# Reading an acidic surface: minibinder design against a DUF2170 protein

The binder covers a mostly helical face of a DUF2170 domain-containing protein from Gammaproteobacteria. This face is rich in glutamate and aspartate, which flank a less polar patch and a short hydrophobic loop. Structures and binding outcomes here are all computed, with nothing measured experimentally.

Target sequence: MSQHTCWSPFMLNTPQTQNSLRDYAIRLSQARTPQGYTFECQHIEGETEVLQIDIVGTPSFPIFMTQTETQILCITYLWTEADIKAGKREEMLEMMLETSIAIPLSAYGRTGEHYVLFGSLSVQSSLEKIIEEIVTLNDNTFDVVTAMEDYIN

Starting minibinder, 81 residues: MLSDEYAEANSSQALFVVKSMIERYKKSGKEKDKKKLERFAKLAFSQLKRYIELGHGVVYSEMRKIINILKENGIDVEKLI

This is the structural model for those sequences.
């Protein structure tokens, strides 16, 4: 009578409706913002699947998108440890930490030797919200690079 | 692209950070704290001006508040806008 307890957790975890980075690449490549921006996407193979996104129609930084089962992560690369002016690192880090909450849809991070600006979204986010994140992240990257220039060689 | 609600929330966050940095500068009197405040204000004005250019005039009130509180605390706003 208790055969109903035999259901496998595997069936509950099967990703039957999850979008993939390939699906995002296709949808982004077909999209156009109200300003007329479009997107070029390049799938980057490796241990972790990465999508490189370039905004067309405005000056842009390459944006790198990855995903987990639940989140989409978008990243721009700012500078490296080697790029920091001698004696300025502590002041730079304090400024980044103190101002991160006022950067819309983005936050500072560091991975390895690289400083980044990044934003996260649910995988359930609409394409419109993903585009908003990407465009905002690009705008923020220009603003951040300018605001922080006195710390960087 | 951004909604008015998001632009308004972002402008309020900018004002919050400006107030916090002003309090630090007032307590310390240190030039490094004044320079941090000025760097952030320049960033905030760049963001807020862009929101206004994109049609989010709702943020103008917060921009004015930031200008006023900076002036009240001896910051030369003209060089930061």
């Amino acid at each position: 009578m208790s055969q109903h307890t035999c259901w496998s957790p595997f069936m509950l975890n099967t990703p039957q409706t999850q979008n993939s980075l390939r699906d995002y690449a296709i949808r982004l490549s077909q999209a156009r913002t109200p300003q007329g921006y479009t997107f070029e996407c390049q799938h980057i193979e490796g241990e972790t699947e990465v999508l490189q996104i370039d905004i067309v129609g405005t000056p842009s930084f390459p944006i790198f998108m990855t995903q987990t089962e639940t989140q989409i992560l978008c990243i721009t690369y700012l500078w490296t440890e080697a790029d920091i002016k001698a004696g300025k690192r502590e002041e730079m880090l304090e400024m980044m930490l103190e101002t991160s909450i006022a950067i819309p849809l983005s936050a500072y991070g560091r991975t390895g030797e690289h400083y980044v600006l990044f934003g996260s979204l649910s995988v359930q986010s609409s394409l419109e919200k993903i585009i908003e994140e990407i465009v905002t992240l690009n705008d923020n990257t220009f603003d951040v690079v300018t605001a922080m220039e006195d710390y960087i060689n | 692209m951004l909604s008015d609600e998001y632009a308004e929330a972002n402008s309020s966050q900018a004002l919050f950070v400006v107030k916090s940095m002003i309090e630090r500068y007032k307590k310390s009197g240190k030039e490094k704290d004044k320079k941090k405040l000025e760097r952030f204000a320049k960033l905030a004005f760049s963001q807020l001006k862009r929101y206004i250019e994109l049609g989010h005039g709702v943020v103008y009130s917060e921009m004015r508040k930031i200008i006023n509180i900076l002036k009240e605390n001896g910051i030369d706003v003209e060089k930061l806008i």

The binder's helix 1 lies along target I101 and P104, while helix 2 stretches from target E91 to D139. Each candidate adds substitutions to the baseline, the best design so far. Substitutions are always in the binder.

## Helix 1 and the neighboring helix

What does Y6G+F40N do? Y6, in helix 1, rests against target L105, and F40, in helix 2, covers target T99 and A102.

Result: A predicted loss, with no reliable placement of the binder. Asparagine offers less nonpolar surface than phenylalanine, and glycine tends to loosen helices, so either could be responsible.

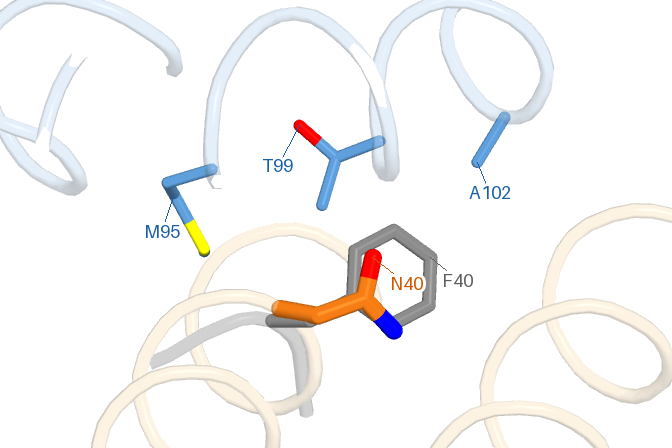
F40N beside target M95, T99 and A102, with the old side chain gray, the new one orange and target residues blue, as in all close-ups. Each close-up shows one of several predicted models, with close polar atoms joined by dashes; only those that persist from model to model count as bonds in the text.

How does S3Q+Y6R+Q13E+R24H fare? S3, in the N-terminal loop, grazes target E132. In helix 1, Y6 meets target L105, Q13 brushes I101 and A102, and R24 forms a salt bridge with E98.

Result: It underperforms in silico, and its docking is uncertain. Weakening the charge at 24 and adding an acid at 13 may suit this acidic face poorly, though neither is tested alone.

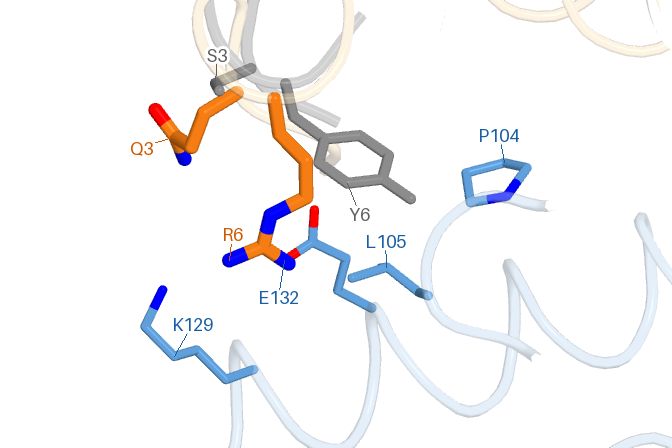
Y6R and S3Q with target P104, L105, K129 and E132.

What about Y6Q+K32R? Y6 leans on target L105, while K32, in helix 2, has no consistent partner.

Result: Predicted affinity is about level, and the baseline stays. Q6 only skims target E132, and R32 forms a salt bridge with E94. Either the tyrosine contact is dispensable or the new bridge offsets its loss.

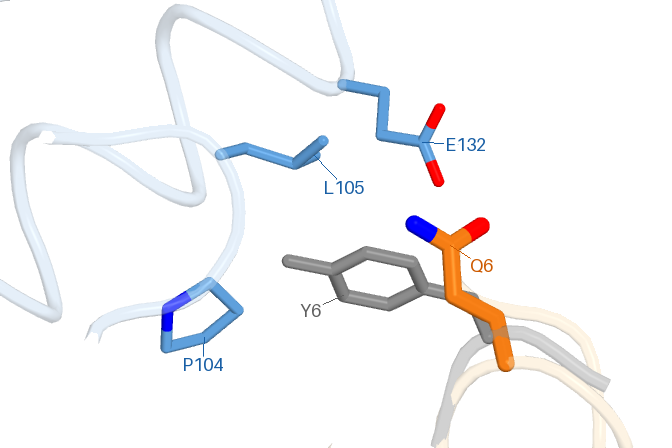
Y6Q with target P104, L105 and E132.

What happens with K32R alone, replacing that unpartnered lysine?

Result: It is predicted to be harmless, with no gain to carry forward. R32 now lies against target E91 without the E94 bridge, suggesting a flexible contact of modest value.

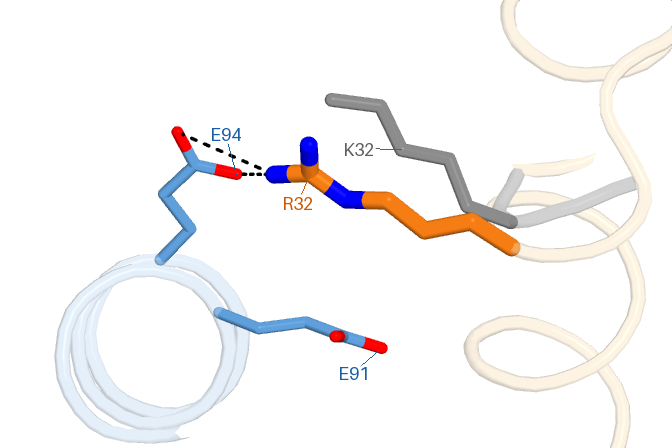
K32R with target E91 and E94.

How does F16Y+V17T compare? Both original helix 1 residues press against target I101.

Result: The candidate is less likely to bind, by the model, and its position is unresolved. Each substitution introduces a hydroxyl near an isoleucine side chain that cannot hydrogen-bond to it, a plausible cost.

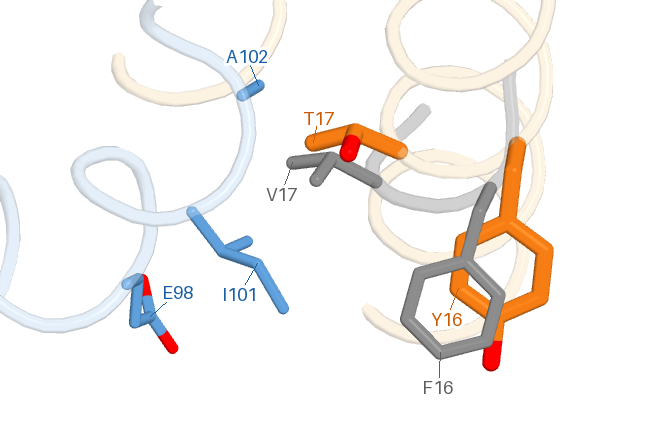
V17T and F16Y with target E98, I101 and A102.

## The central patch and its rim

What is the effect of E23S+F40M? E23, in helix 1, makes no regular target contact, and F40 covers target T99 and A102.

Result: A predicted gain, making this the baseline. S23 stays clear of the target, and M40 keeps phenylalanine's partners. Binder R39 now reaches target M95, K42 forms a salt bridge with E149, and Q47 hydrogen-bonds to the A102 backbone. Flexible methionine may let helix 2 settle, and shedding a negative charge may also help.

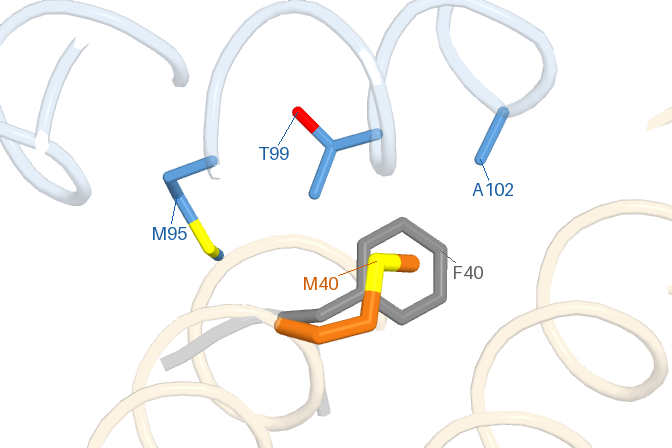
F40M with target M95, T99 and A102.

Where does M1L+Y6E+Q47F+L54E lead? M1 contacts target P34, and Y6 contacts L105. In helix 2, Q47 bonds to the target's A102 backbone and L54 grazes its Q35.

Result: Predicted affinity decreases, and no dependable complex emerges. The added glutamates may be repelled by the target, and phenylalanine cannot make glutamine's hydrogen bond.

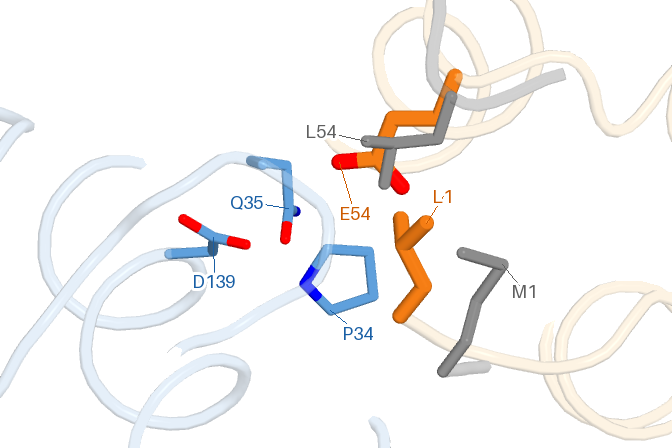
M1L and L54E with target P34, Q35 and D139.

And K36R+Q47L? K36, in helix 2, forms salt bridges with target E94 and E98 and lies along M95. Q47 bonds to the target's A102 backbone.

Result: A predicted draw, so neither is kept. R36 retains lysine's partners, while L47 trades the hydrogen bond for contact with target P104 and D143. Binder R50 gains a hydrogen bond to target N140, and K42 loses its E149 bridge. These exchanges may cancel.

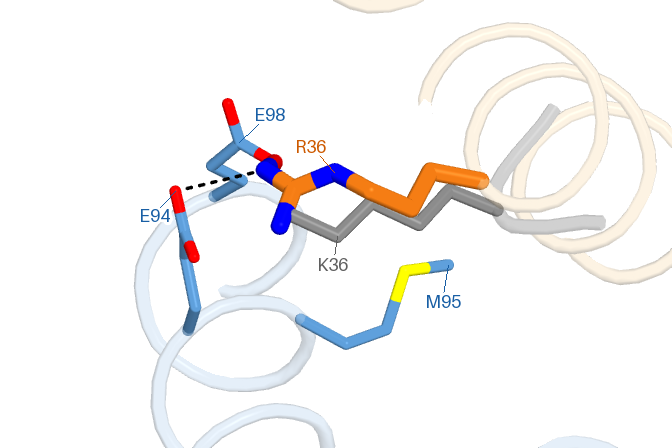
K36R with target E94, M95 and E98.

## Helix 2 and the acidic residues

What follows from A14Y+K36Q+K42E+S46L? A14, in helix 1, brushes target A102. Along helix 2, K36 pairs with target E94 and E98, K42 pairs with E149, and S46 hydrogen-bonds to D143.

Result: A large predicted loss, leaving no trustworthy binding geometry. The candidate neutralizes one lysine, reverses the charge of another and enlarges two small residues, so both electrostatics and crowding are suspects.

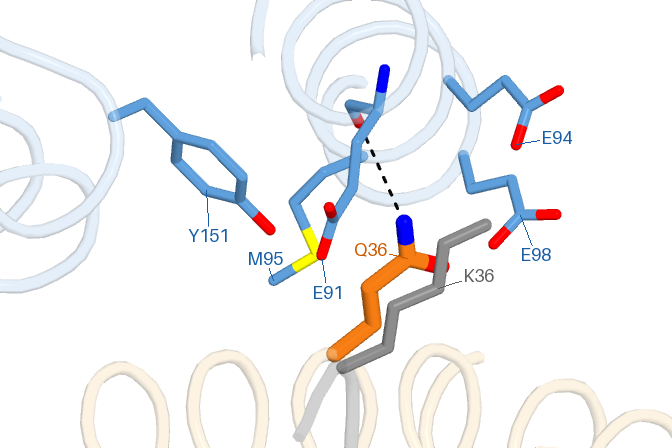
K36Q with target E91, E94, M95, E98 and Y151.

How does K36N+L43D perform? K36 bridges target E94 and E98, and L43, midway along helix 2, nestles against target D143 and A147.

Result: Predicted affinity decreases sharply, and the binder cannot be placed with confidence. Asparagine cannot form salt bridges, and aspartate would put negative charge beside target D143. Their separate costs are unknown.

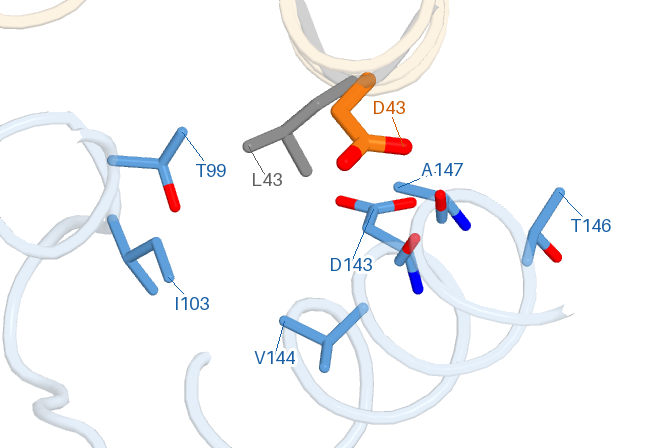
L43D, overlaid on the baseline's pose, with target T99, I103, D143, V144, T146 and A147.

## Helix 1 by the target loop

What does Y6Q do alone on the present baseline, where Y6 still rests on target L105?

Result: It is predicted to be helpful and is kept. Q6 has no persistent partner, so contacts do not explain the gain. The tyrosine appears unnecessary, and the earlier tie alongside K32R suggests that the benefit depends on the surrounding sequence.

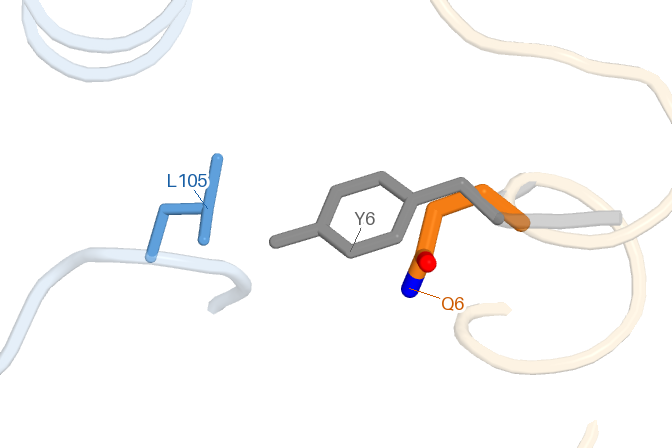
Y6Q with target L105.

## Around target D143

What comes of L43H+R50N? L43 sits against target D143 and A147, while R50, further along helix 2, forms salt bridges with D139 and D143.

Result: It underperforms badly in silico, with no well-defined docking. Histidine brings a polar ring to a close nonpolar contact, and asparagine lacks arginine's reach and charge. Either could undermine this region.

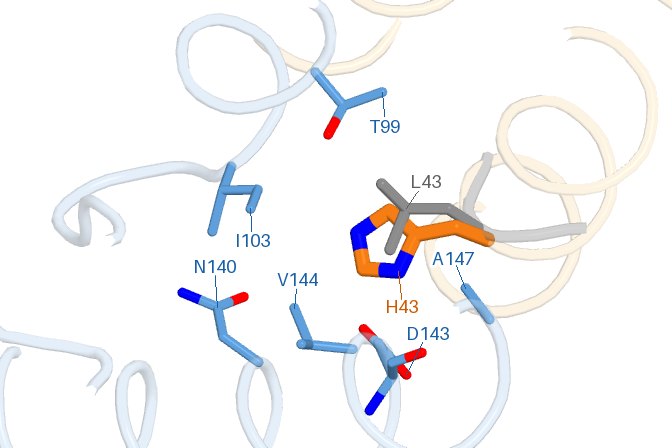
L43H, overlaid on the baseline's pose, with target T99, I103, N140, D143, V144 and A147.

How about A14M+S46Y? A14 lightly contacts target A102, and S46 hydrogen-bonds to target D143.

Result: The candidate is much less likely to bind, by the model, and its placement is unreliable. Both positions are again enlarged, so space may be tight at one or both. Tyrosine's hydroxyl sits too far out to stand in easily for serine's.

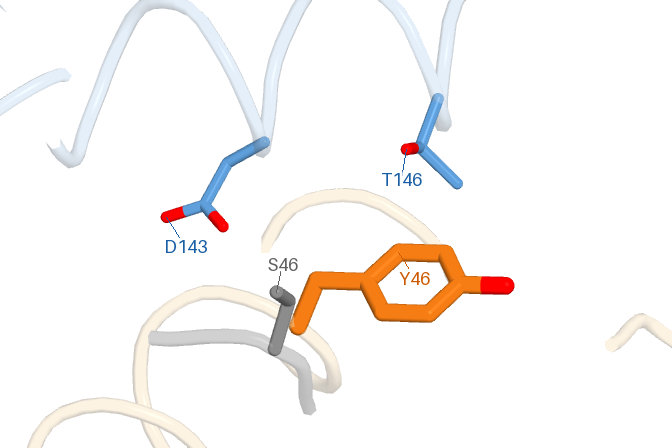
S46Y with target D143 and T146.

## The edges of the interface

What does M1G+N10S+K32R+R39G do? M1 now lacks a regular partner, N10 in helix 1 meets target P104, and K32 skims E91 and E94. R39, in helix 2, forms salt bridges with target E91 and D150, contacts M95 and hydrogen-bonds to Y151.

Result: A large predicted gain, and all four carry forward. G1 grazes target Q35 and V135, S10 keeps P104, R32 bridges to E94, and G39 only brushes M95 and A147. Binder L2 gains target T136 and Q6 hydrogen-bonds to E132, although M21 loses M95 and K35 ends up near the like-charged target K88.

Removing a bulky arginine may let the helix seat better, but no substitution can be credited alone. Even a well-connected residue can prove dispensable.

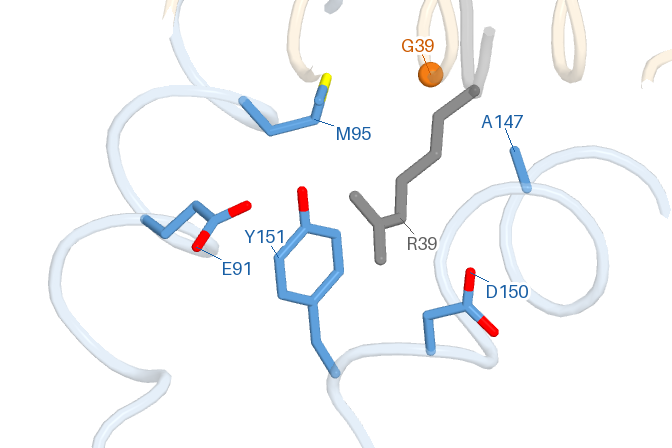
R39G with target E91, M95, A147, D150 and Y151.

What about K35T+L54R, toward opposite ends of helix 2? K35 lies near target K88, and L54 has no lasting contact.

Result: Predicted affinity increases, and the pair joins the baseline. T35 rests on target Y151, and R54 forms a salt bridge with D139. Relieving repulsion and adding attraction could both contribute. Binder R32 also gains contact with target E91 and M21 shifts from E98 to T99, while L2 leaves T136 and K36 sits less snugly against E98.

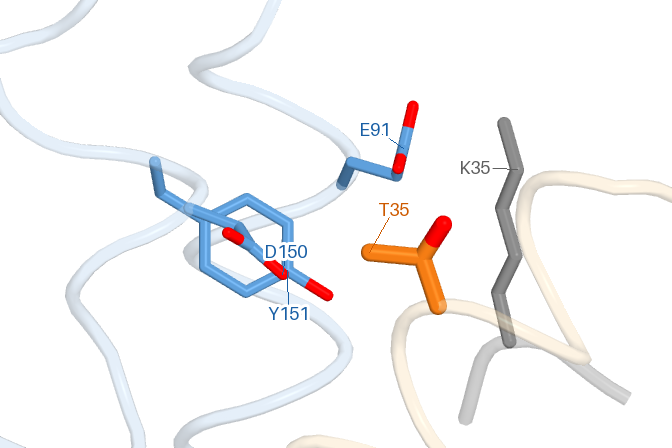
K35T with target E91, D150 and Y151.

## The target loop and the binder's N-terminus

How does Q47M fare, given that Q47 hydrogen-bonds to the target's A102 backbone?

Result: It is predicted to be harmful and is dropped. M47 lies against target D143. Binder L2 gains target P104, K42 bridges to D150 and L43 reaches V144, but T35 loses Y151. The missing backbone bond is a likely cost. Q47L also lacked it yet tied, perhaps helped by its P104 contact or the accompanying K36R.

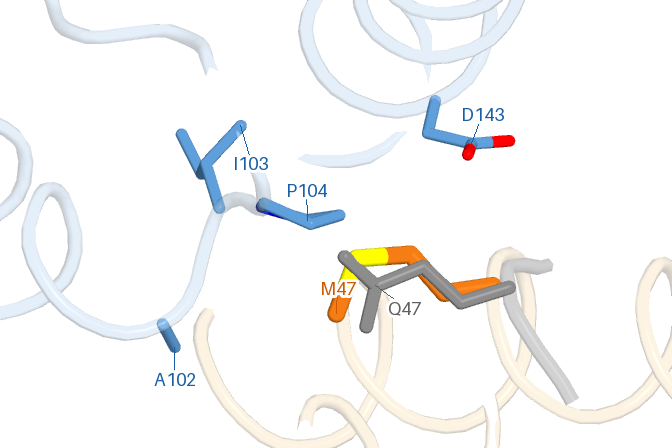
Q47M with target A102, I103, P104 and D143.

What is the effect of G1F+A7V+A9N+Q13R? G1 skims target Q35 and E132. In helix 1, A7 and A9 have no regular partners, and Q13 hydrogen-bonds to the target's I101 backbone.

Result: It outperforms the baseline in silico and replaces it. F1 keeps glycine's faint contacts, V7 and N9 stay unengaged, and R13 merely brushes target I101 and A102. Binder L2 gains target P104 and E132, while Q6 loses its E132 bond, V17 loses A102 and M21 loses T99. These contacts offer no clear explanation, though the extra positive charge may help.

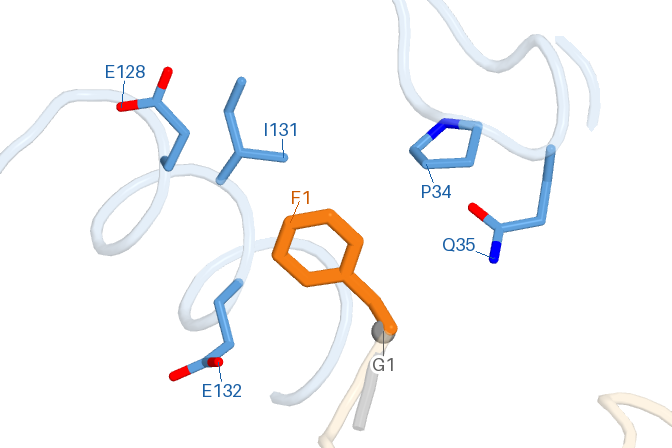
G1F with target P34, Q35, E128, I131 and E132.

## What this target wants from a binder

That last candidate is the overall best, with a confidently modelled interface and a large predicted gain over the start.

Final sequence: FLSDEQVENSSSRALFVVKSMISRYKKSGKERDKTKLEGMAKLAFSQLKRYIERGHGVVYSEMRKIINILKENGIDVEKLI

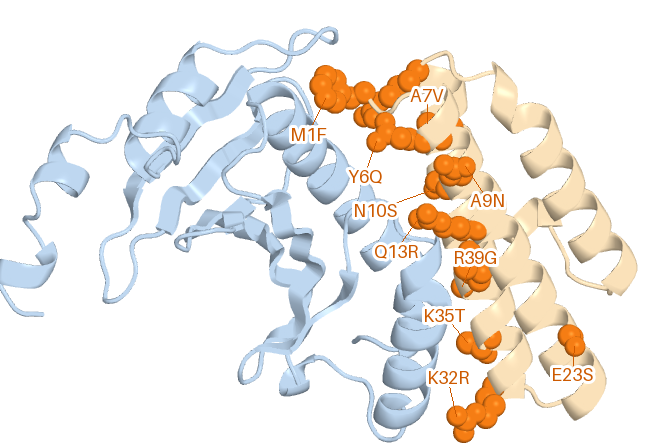
The whole final complex, with the target pale blue, the binder pale orange and side chains that differ from the start as orange spheres.

The predictions favor positive side chains along helix 2, matched to target acids: R32 with E94, lysine or arginine at 36 with E94 and E98, K42 with E149, R50 with D139 and D143, and R54 with D139. Placement matters, since the favored design gives up both R39 and the K35 near target K88.

Between these charges, they favor nonpolar contacts: M40 on target T99, L43 on D143 and A147, F16 and V17 on I101, and L2 on P104. Small polar residues fit nearby, with S10 at target P104, T35 at Y151 and S46 bonding to D143. Glutamine is preferred to methionine at 47, where it bonds to the target's A102 backbone, and to tyrosine at 6.

The predictions argue against adding acids, neutralizing 36 or 50, making 16, 17, 40 or 43 more polar, and enlarging 14 or 46. These warnings come from combined substitutions, so the cost at any one position remains an inference.